User: How does this antibody Fv sit on its target, an addiction module protein from Cyanobacteriota?

Target: MTQISPQTIYDNLEFIDRIDIAQSAAYRQLAVEALADPELSLEWRKAIADRLNQANNELTIHLVEEDSY

Starting design: VH: QVQLLESGGKLVKPGGSLRLSCAASGFTLSDYNMIWIRQAPGKGLEWISYIFGVGGVAIYADSLMGRFTISRDNAKNSLYLQMNSLRTEDTAVYYCARDDKLILSDGGSVLPIAHWGQGTLVTVSS VL: DIVMTQSPLSLPVTPGEPASISCRSSQSLVNDKGKNYLEWYLQKPGQSPQLLIYLASNRFSGVPDRFSGSGSGTDFTLKISRVEAEDAGVYYCMQDLHKSITFGGGTKVEIK

A model of the two together, with the target as the first chain:
Amino acid sequence: MTQISPQTIYDNLEFIDRIDIAQSAAYRQLAVEALADPELSLEWRKAIADRLNQANNELTIHLVEEDSY
Amino acid sequence: QVQLLESGGKLVKPGGSLRLSCAASGFTLSDYNMIWIRQAPGKGLEWISYIFGVGGVAIYADSLMGRFTISRDNAKNSLYLQMNSLRTEDTAVYYCARDDKLILSDGGSVLPIAHWGQGTLVTVSS
Amino acid sequence: DIVMTQSPLSLPVTPGEPASISCRSSQSLVNDKGKNYLEWYLQKPGQSPQLLIYLASNRFSGVPDRFSGSGSGTDFTLKISRVEAEDAGVYYCMQDLHKSITFGGGTKVEIK
């Protein structure tokens, strides 16, 4: 968990609607774990949260059958 | 039009509990990160808590030592602050606030605290 | 904890004259992309705070161009080129780069 950079977590969320459901869920889970990481800067936690929100909204619009966050 | 309206502030005795509310209108509360900030009479601004729009994650100023809990109710579009074990130093105006997403020319973004409520006064006194 | 120190604490100003407010942080406010995560807020008498400047030097929407922010790293300045009566209030700097949100102690601008 803590081995993955915040930049990578952030970047993986950019194309969440273009990957399979399992990979999408894994990326979003890593983002949620980053939000809870007290060692990350608030600036990174805010940025990841904002992009995760956008990613969740995009998945809802595409209406892909999956559990959502 | 984005609006935030705090309520629930009143006089409470030390050791008591109080829940503050912040009614949001003009936006969907779960799409944004939300903040509580307080200001003791004649003093400066002090951050209390931050709740992210997703993920169910909240963070708190270390000085609160677990006495306060931020939460939200998406069905009511409302933010809450549960305050327990209140002390006289918790006397303050409590503000609810929301960040804004501003897109930068390099494609990045910044999230300044652009919208503030009017505040609600909590007085903790014997 | 990051300490945010503002000076002066009180600044009486004659209308039409410039004002300058300093904010210093105990740690650098520069992120890994070179941006300075420093914001300025104004709290007018009887009102809630309002955002003036973000990223040290960017004016928020609707903020008059007499307000300008500058500085980098640990030293930041807010300037008002020609103070107007409506500019009276307490000015706060704020950082949100590190693990917490921290405000400066405030600078009270009073119109003489």
């Amino acid at each position: 968990m803590t081995q993955i950079s915040p930049q990578t977590i952030y970047d993986n969320l950019e194309f969440i609607d273009r990957i399979d459901i399992a990979q999408s869920a894994a990326y979003r889970q890593l983002a949620v774990e980053a939000l809870a990481d007290p060692e990350l800067s608030l600036e990174w936690r805010k940025a990841i949260a904002d992009r995760l929100n956008q990613a969740n909204n995009e998945l809802t619009i595409h209406l892909v059958e999956e559990d959502s966050y | 039009q984005v609006q935030l309206l705090e309520s629930g502030g009143k006089l409470v005795k030390p050791g008591g509990s109080l829940r503050l509310s912040c009614a949001a209108s003009g936006f969907t509360l779960s799409d944004y990160n939300m903040i509580w900030i307080r200001q003791a009479p004649g003093k400066g601004l002090e951050w209390i808590s931050y709740i992210f729009g997703v993920g169910g994650v909240a963070i708190y100023a270390d000085s609160l030592m677990g006495r306060f809990t931020i939460s939200r109710d998406n069905a009511k579009n409302s933010l809450y602050l549960q305050m327990n074990s209140l002390r006289t130093e918790d006397t303050a105006v409590y503000y609810c606030a929301r960040d804004d997403k501003l897109i930068l020319s390099d494609g990045g973004s910044v999230l300044p605290i652009a919208h503030w409520g009017q505040g609600t006064l909590v007085t903790v006194s014997s | 904890d990051i300490v945010m120190t503002q000076s002066p604490l009180s600044l009486p100003v004659t209308p039409g004259e410039p004002a300058s407010i300093s904010c210093r942080s105990s740690q650098s406010l520069v992120n890994d992309k070179g941006k300075n995560y420093l914001e300025w807020y104004l709290q007018k008498p009887g009102q809630s705070p309002q955002l003036l400047i973000y990223l040290a030097s960017n004016r928020f929407s609707g903020v008059p161009d007499r307000f300008s922010g500058s500085g980098s790293g640990t030293d930041f300045t807010l300037k008002i080129s020609r103070v107007e009566a409506e500019d009276a209030g307490v000015y706060y700097c704020m950082q949100d780069l590190h693990k917490s949100i921290t405000f400066g102690g405030g600078t009270k601008v009073e119109i003489k």

Reply: All structures and outcomes here are computed predictions, not assay measurements. Numbering is sequential along each chain; binder residues are marked heavy or light, and the rest are the target's.

The site is mostly helical. Heavy CDR-H2 lies across the target's Leu35, Ala49 and Leu52, while light CDR-L3 forms backbone hydrogen bonds with Leu42 and Glu43. Salt bridges join light Asp96 to Lys46, light Lys99 to Glu39, and heavy Lys101 to Asp50.

User: Heavy Phe52 rests against Leu35, Arg45, Lys46 and Ala49. Would tyrosine in its place tighten or loosen the grip?

Reply: Loosen it, in the prediction, so the starting design remains the parent, the best so far. Tyrosine loses the Lys46 contact; its hydroxyl may fit this snug spot poorly.

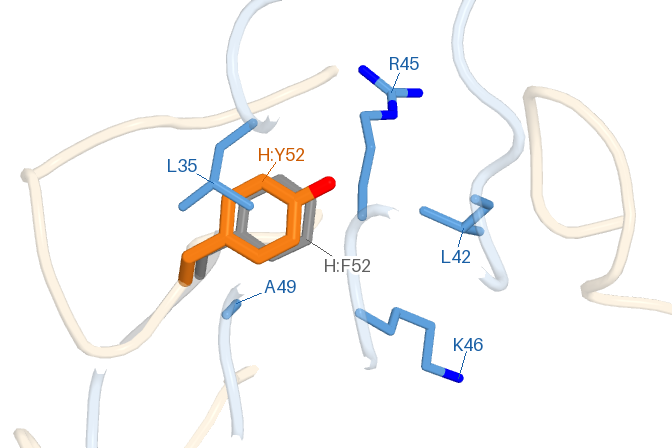
Tyrosine in place of heavy Phe52 near target Leu35, Arg45 and Lys46, with the old side chain gray, the new orange and the target blue. Each close-up shows one of several predicted models, with close polar atoms joined by dashes; some don't hold up in repeat predictions, and the text doesn't count them.

User: Heavy Ile59 grazes Leu42 and Arg45, and light Ile101 leans on Leu42. Is binding enhanced by aspartate and methionine, respectively?

Reply: No, predicted binding is diminished. The aspartate pairs with Arg45 and the methionine still meets Leu42, but light Leu97 loses its backbone bond to Glu43, which may outweigh the gain.

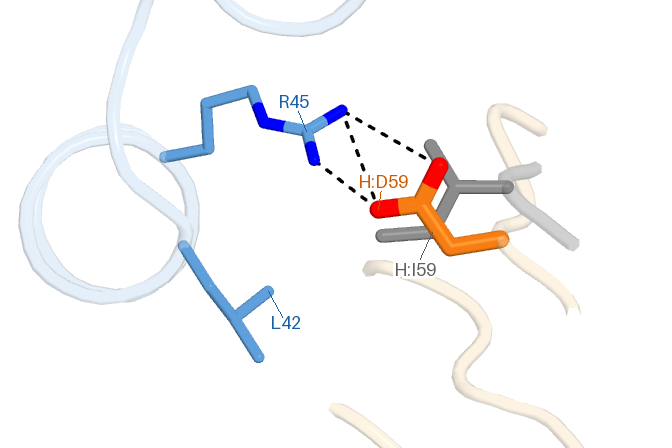
Aspartate in place of heavy Ile59, with target Leu42 and Arg45.

User: With isoleucine in place of light Asp96 and phenylalanine in place of light Lys99, the partners of Lys46 and Glu39, is binding predicted to be stronger?

Reply: No, it appears far weaker, and the complex cannot be modelled reliably. Losing both salt bridges is the likely cause.

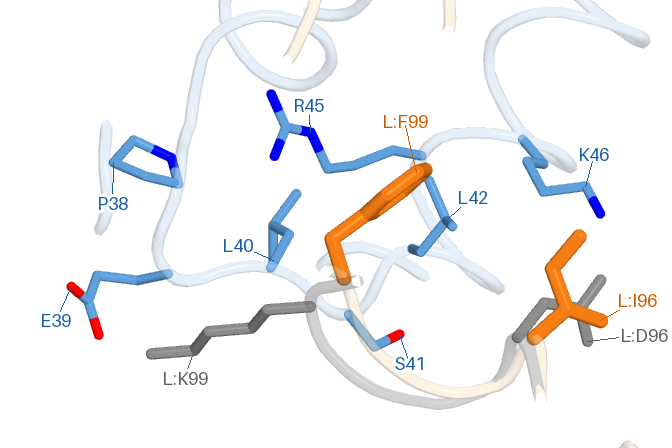
Isoleucine at light 96 and phenylalanine at light 99, laid onto the parent's pose near target Glu39 and Lys46.

User: What is the impact of threonine alone in place of light Asp96, opposite Lys46?

Reply: Predicted binding strength decreases, again without a dependable pose. This single edit suggests that the negative charge facing Lys46 matters.

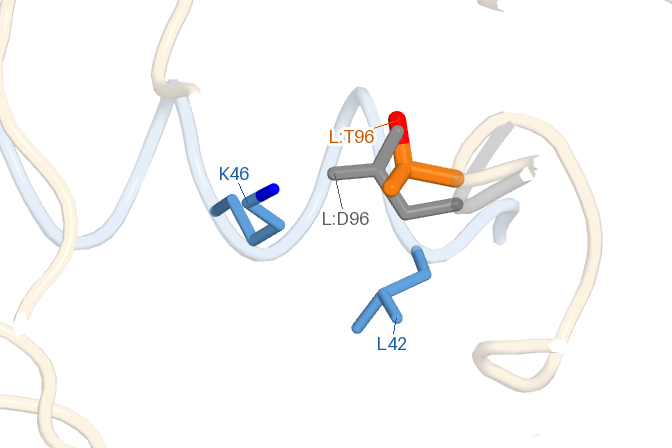
Threonine in place of light Asp96, with target Leu42 and Lys46.

User: Heavy Leu111, in CDR-H3, touches Lys46 and Asp50, with a backbone bond to Lys46. Would aspartate there tighten or loosen the grip?

Reply: Tighten it, as modelled, and this becomes the parent. Asp111 lies against Lys46, and heavy Asn33 gains a hydrogen bond to Asp50. Extra negative charge near the lysine may help, but the contacts explain little: Asp111 also approaches the like-charged Asp50, and heavy Lys101 loses its salt bridge.

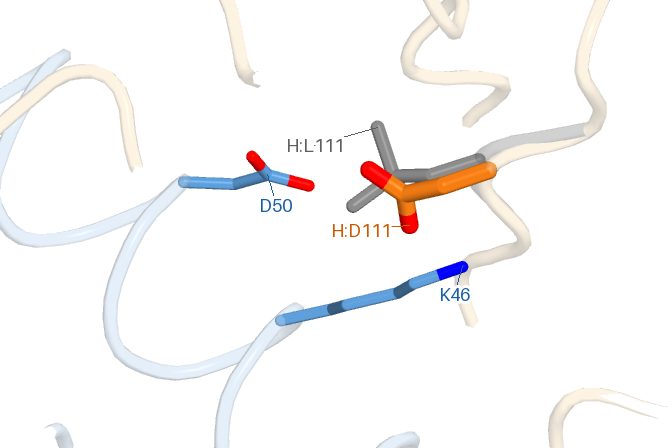
Aspartate in place of heavy Leu111 by target Lys46 and Asp50, with the old binder laid onto the new pose.

User: Heavy Ile103 now lies along target residues Ile61 to Val64, and light Tyr37 touches Glu43. Do threonine and glutamate, respectively, enhance binding?

Reply: No, it is essentially unaltered in the prediction, and the parent stays. Threonine makes no lasting contact, and glutamate puts like charge beside Glu43. Both original contacts seem dispensable, unless new packing by heavy Phe52 and Val54 compensates.

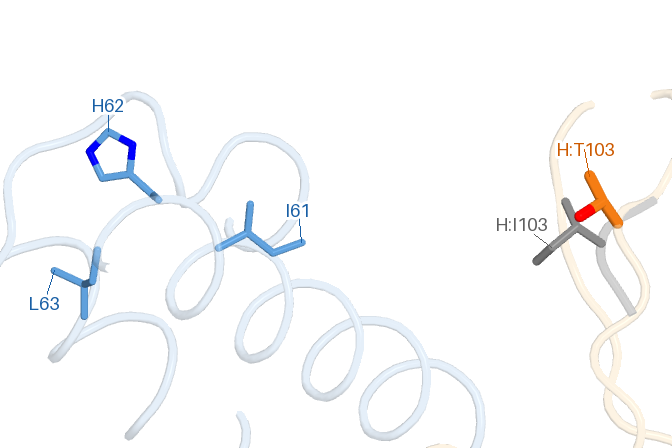
Threonine in place of heavy Ile103, with target Ile61, His62 and Leu63.

User: Heavy Val57 contacts Leu35 and Ala36, and light Asn31 hydrogen-bonds to Glu43. Is a variant with isoleucine and lysine, respectively, predicted to bind more strongly?

Reply: No, it appears to bind more weakly. Isoleucine keeps both contacts and lysine forms a salt bridge with Glu43, so the contacts leave the loss unexplained.

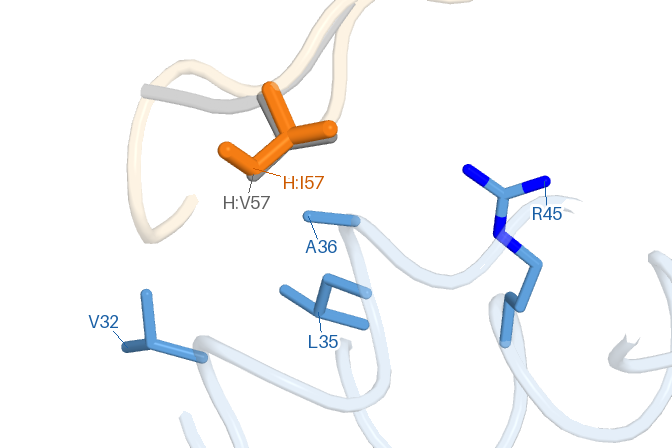
Isoleucine in place of heavy Val57, with target Leu35 and Ala36.

User: Light Asp32 sits near the like-charged Glu43, and light Ser100 brushes Leu42. What do isoleucine and proline, respectively, do?

Reply: Predicted binding strength decreases sharply, and no reliable pose emerges. Proline might distort CDR-L3, though either edit could be responsible.

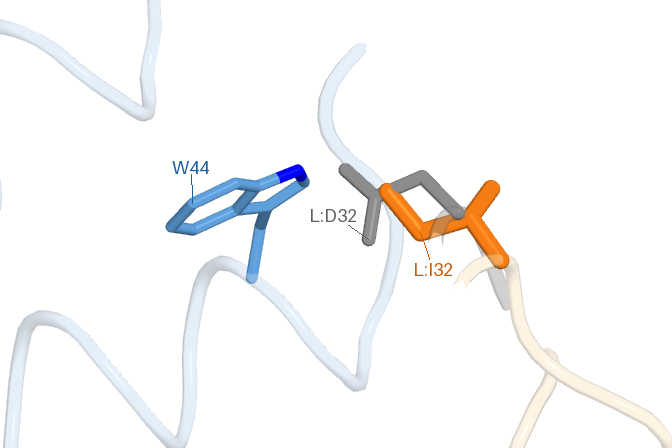
Isoleucine in place of light Asp32, with target Trp44.

User: Heavy Asp99 only just reaches Lys46. Would glutamate in its place tighten or loosen the grip?

Reply: Neither, likely, in the model, so the parent stays. The longer side chain forms a salt bridge with Lys46, which perhaps has enough acidic neighbours already.

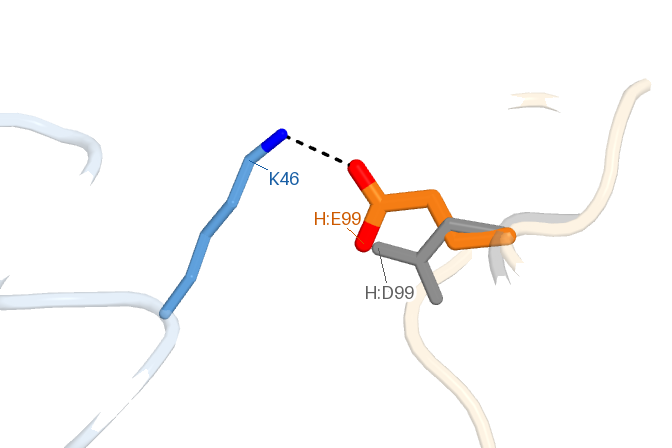
Glutamate in place of heavy Asp99, with target Lys46.

User: Heavy Val54 touches Ala49 and Leu52, and heavy Lys101 touches Asp50 and Ile61. Is binding enhanced by tyrosine and proline, respectively?

Reply: Yes, predicted binding is enhanced, and both edits enter the parent. Tyr54 spans Arg28, Val32, Leu52 and Asn56, with a backbone bond to Asn53, while Pro101 rests on Asp50. The ring's wider coverage plausibly helps, though proline may contribute too.

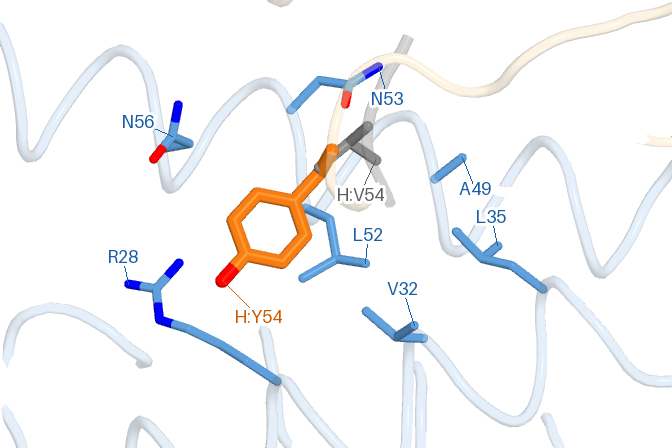
Tyrosine in place of heavy Val54, with target Arg28, Val32, Leu52 and Asn56.

User: Heavy Gly53 skims Asn53, and heavy Ile103 now has no lasting contact. Are aspartate and alanine, respectively, predicted to strengthen binding?

Reply: No, it appears comparable, and the parent stays. The aspartate meets Ala49 and bonds to Asn53 through its backbone, but nears Asp50, and two other hydrogen bonds to Asn53 disappear. These may cancel out; the alanine stays clear of the target.

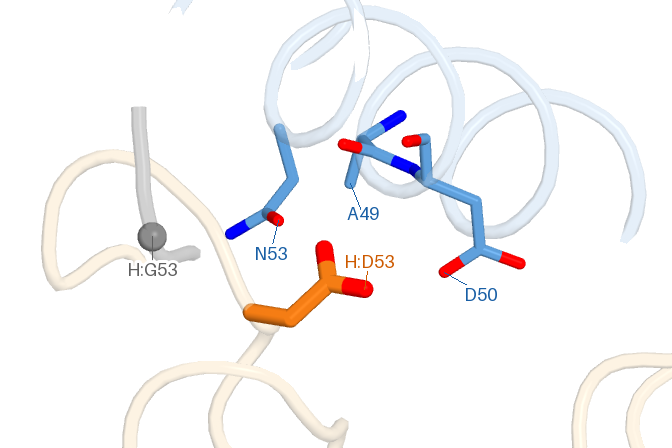
Aspartate in place of heavy Gly53, with target Ala49, Asp50 and Asn53.

User: What is the impact of valine in place of heavy Tyr54, which reaches from Arg28 to Asn56, plus aspartate in place of light Leu97, which touches Glu43?

Reply: Predicted binding strength decreases. Valine gives up Arg28, Val32 and Asn56, while aspartate trades packing and a backbone bond for like charge beside Glu43. Either could hurt.

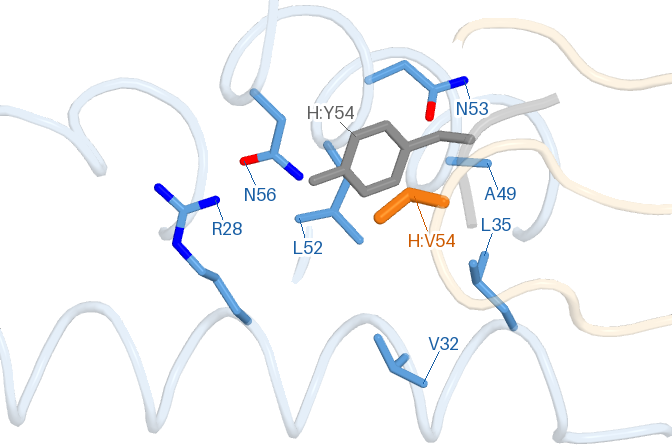
Valine in place of heavy Tyr54, with target Arg28, Val32, Leu52 and Asn56.

User: Would leucine in place of heavy Phe52, amid Leu35, Arg45, Lys46 and Ala49, plus aspartate in place of light Tyr37, against Glu43, tighten or loosen the grip?

Reply: Neither, the prediction suggests, so the parent stays. Leucine loses only Ala49, which heavy Tyr54 picks up, so a smaller nonpolar side chain seems adequate. An acid near Glu43 is again tolerated at light 37.

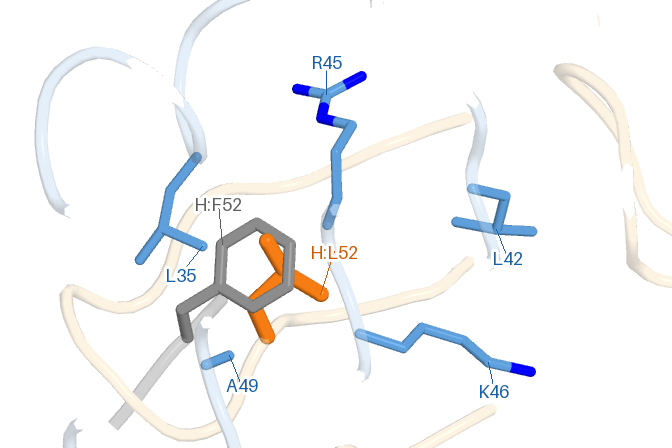
Leucine in place of heavy Phe52, with target Leu35, Arg45, Lys46 and Ala49.

User: Heavy Pro112 makes no stable contact, and light Leu97 holds Glu43 by packing and a backbone bond. Do threonine and tyrosine, respectively, enhance binding?

Reply: Yes, as computed, and this is the new parent. Tyr97 keeps both Glu43 contacts, and Thr112 stays off the target. Heavy Asp99 gains a salt bridge to Lys46 and heavy Ser109 settles against Asp50, so the benefit may come indirectly from either edit.

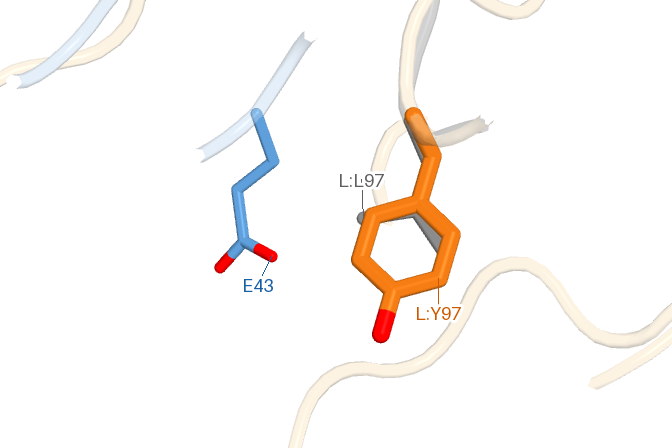
Tyrosine in place of light Leu97, with target Glu43.

User: Heavy Tyr50 leans on Lys46, and heavy Ser109 hydrogen-bonds to Asp50. Are arginine and isoleucine, respectively, predicted to strengthen binding?

Reply: No, it appears far weaker, with no trustworthy pose. Arginine would bring positive charge toward Lys46, and isoleucine lacks serine's hydroxyl; both are plausible causes.

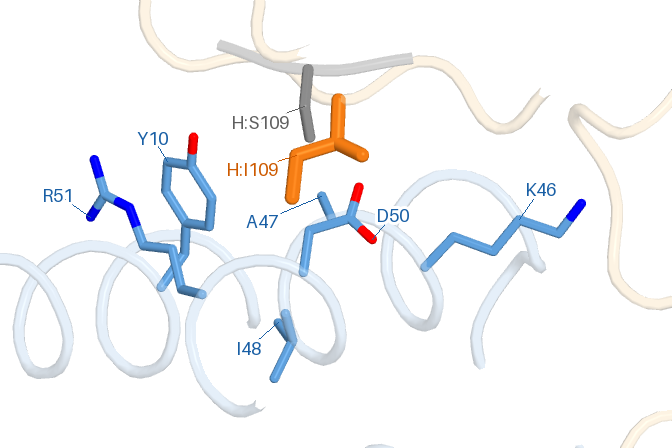
Isoleucine in place of heavy Ser109, laid onto the parent's pose near target Lys46 and Asp50.

User: What does serine do in place of heavy Gly53, which skims Asn53?

Reply: Predicted binding strength decreases. Serine hardly engages Ala49 or Asn53, while heavy Phe52 loses Leu35 and heavy Tyr54 loses Arg28. The loop may shift unfavorably, though size alone cannot explain it, since the aspartate variant held level.

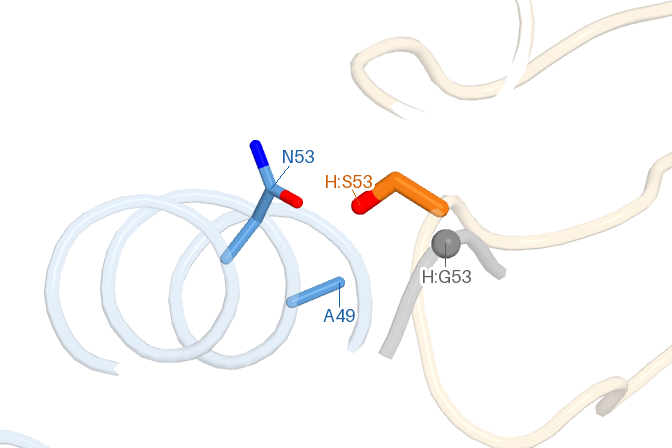
Serine in place of heavy Gly53, with target Ala49 and Asn53.

User: Would isoleucine in place of heavy Tyr54, spanning Arg28 to Asn56, plus asparagine in place of light Asp96, paired with Lys46, tighten or loosen the grip?

Reply: Loosen it, in the model. Isoleucine reaches only Leu52 and Asn53, and neutral asparagine loses the salt bridge. Both losses probably count, but this trial cannot separate them.

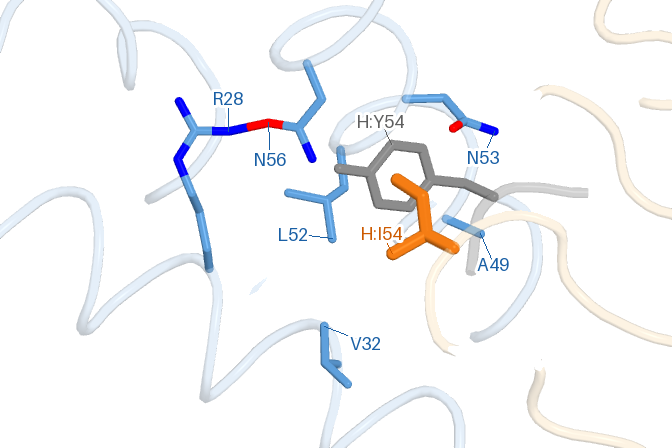
Isoleucine in place of heavy Tyr54, with target Arg28, Val32, Leu52 and Asn53.

User: Which design is best overall, and what does this target want?

Reply: The best carries heavy Tyr54, Pro101, Asp111 and Thr112 with light Tyr97. It is predicted to bind far better than the start, with a confidently modelled interface.

Final design: VH: QVQLLESGGKLVKPGGSLRLSCAASGFTLSDYNMIWIRQAPGKGLEWISYIFGYGGVAIYADSLMGRFTISRDNAKNSLYLQMNSLRTEDTAVYYCARDDPLILSDGGSVDTIAHWGQGTLVTVSS VL: DIVMTQSPLSLPVTPGEPASISCRSSQSLVNDKGKNYLEWYLQKPGQSPQLLIYLASNRFSGVPDRFSGSGSGTDFTLKISRVEAEDAGVYYCMQDYHKSITFGGGTKVEIK

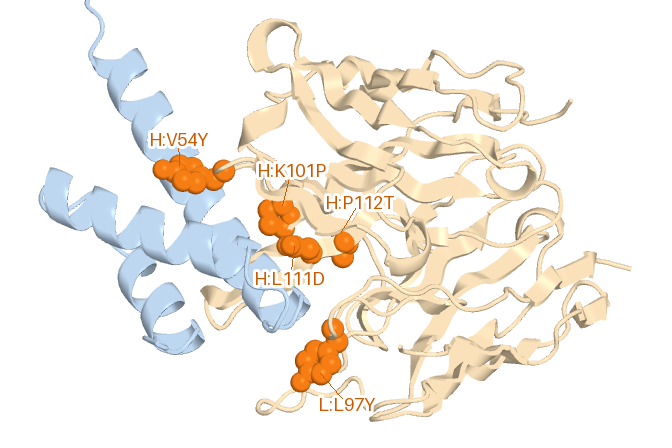
The final complex, target pale blue and binder pale orange, with side chains that differ from the start as orange spheres.

The predictions favor acids around the target's Lys46: light Asp96 above all, heavy Asp111, and aspartate or glutamate at heavy 99. Over the Leu35 to Leu52 patch, they favor phenylalanine or leucine at heavy 52 and a broad tyrosine at heavy 54. The best design also keeps CDR-L3's backbone bonds to Leu42 and Glu43, light Lys99 opposite Glu39, and heavy Ser109's hydrogen bond to Asp50.

They disfavor neutralizing light 96, tyrosine at heavy 52 and serine at heavy 53. On the evidence of paired edits only, they also argue against shrinking heavy 54, arginine at heavy 50 and proline at light 100. An added salt bridge is not by itself enough to improve predicted binding.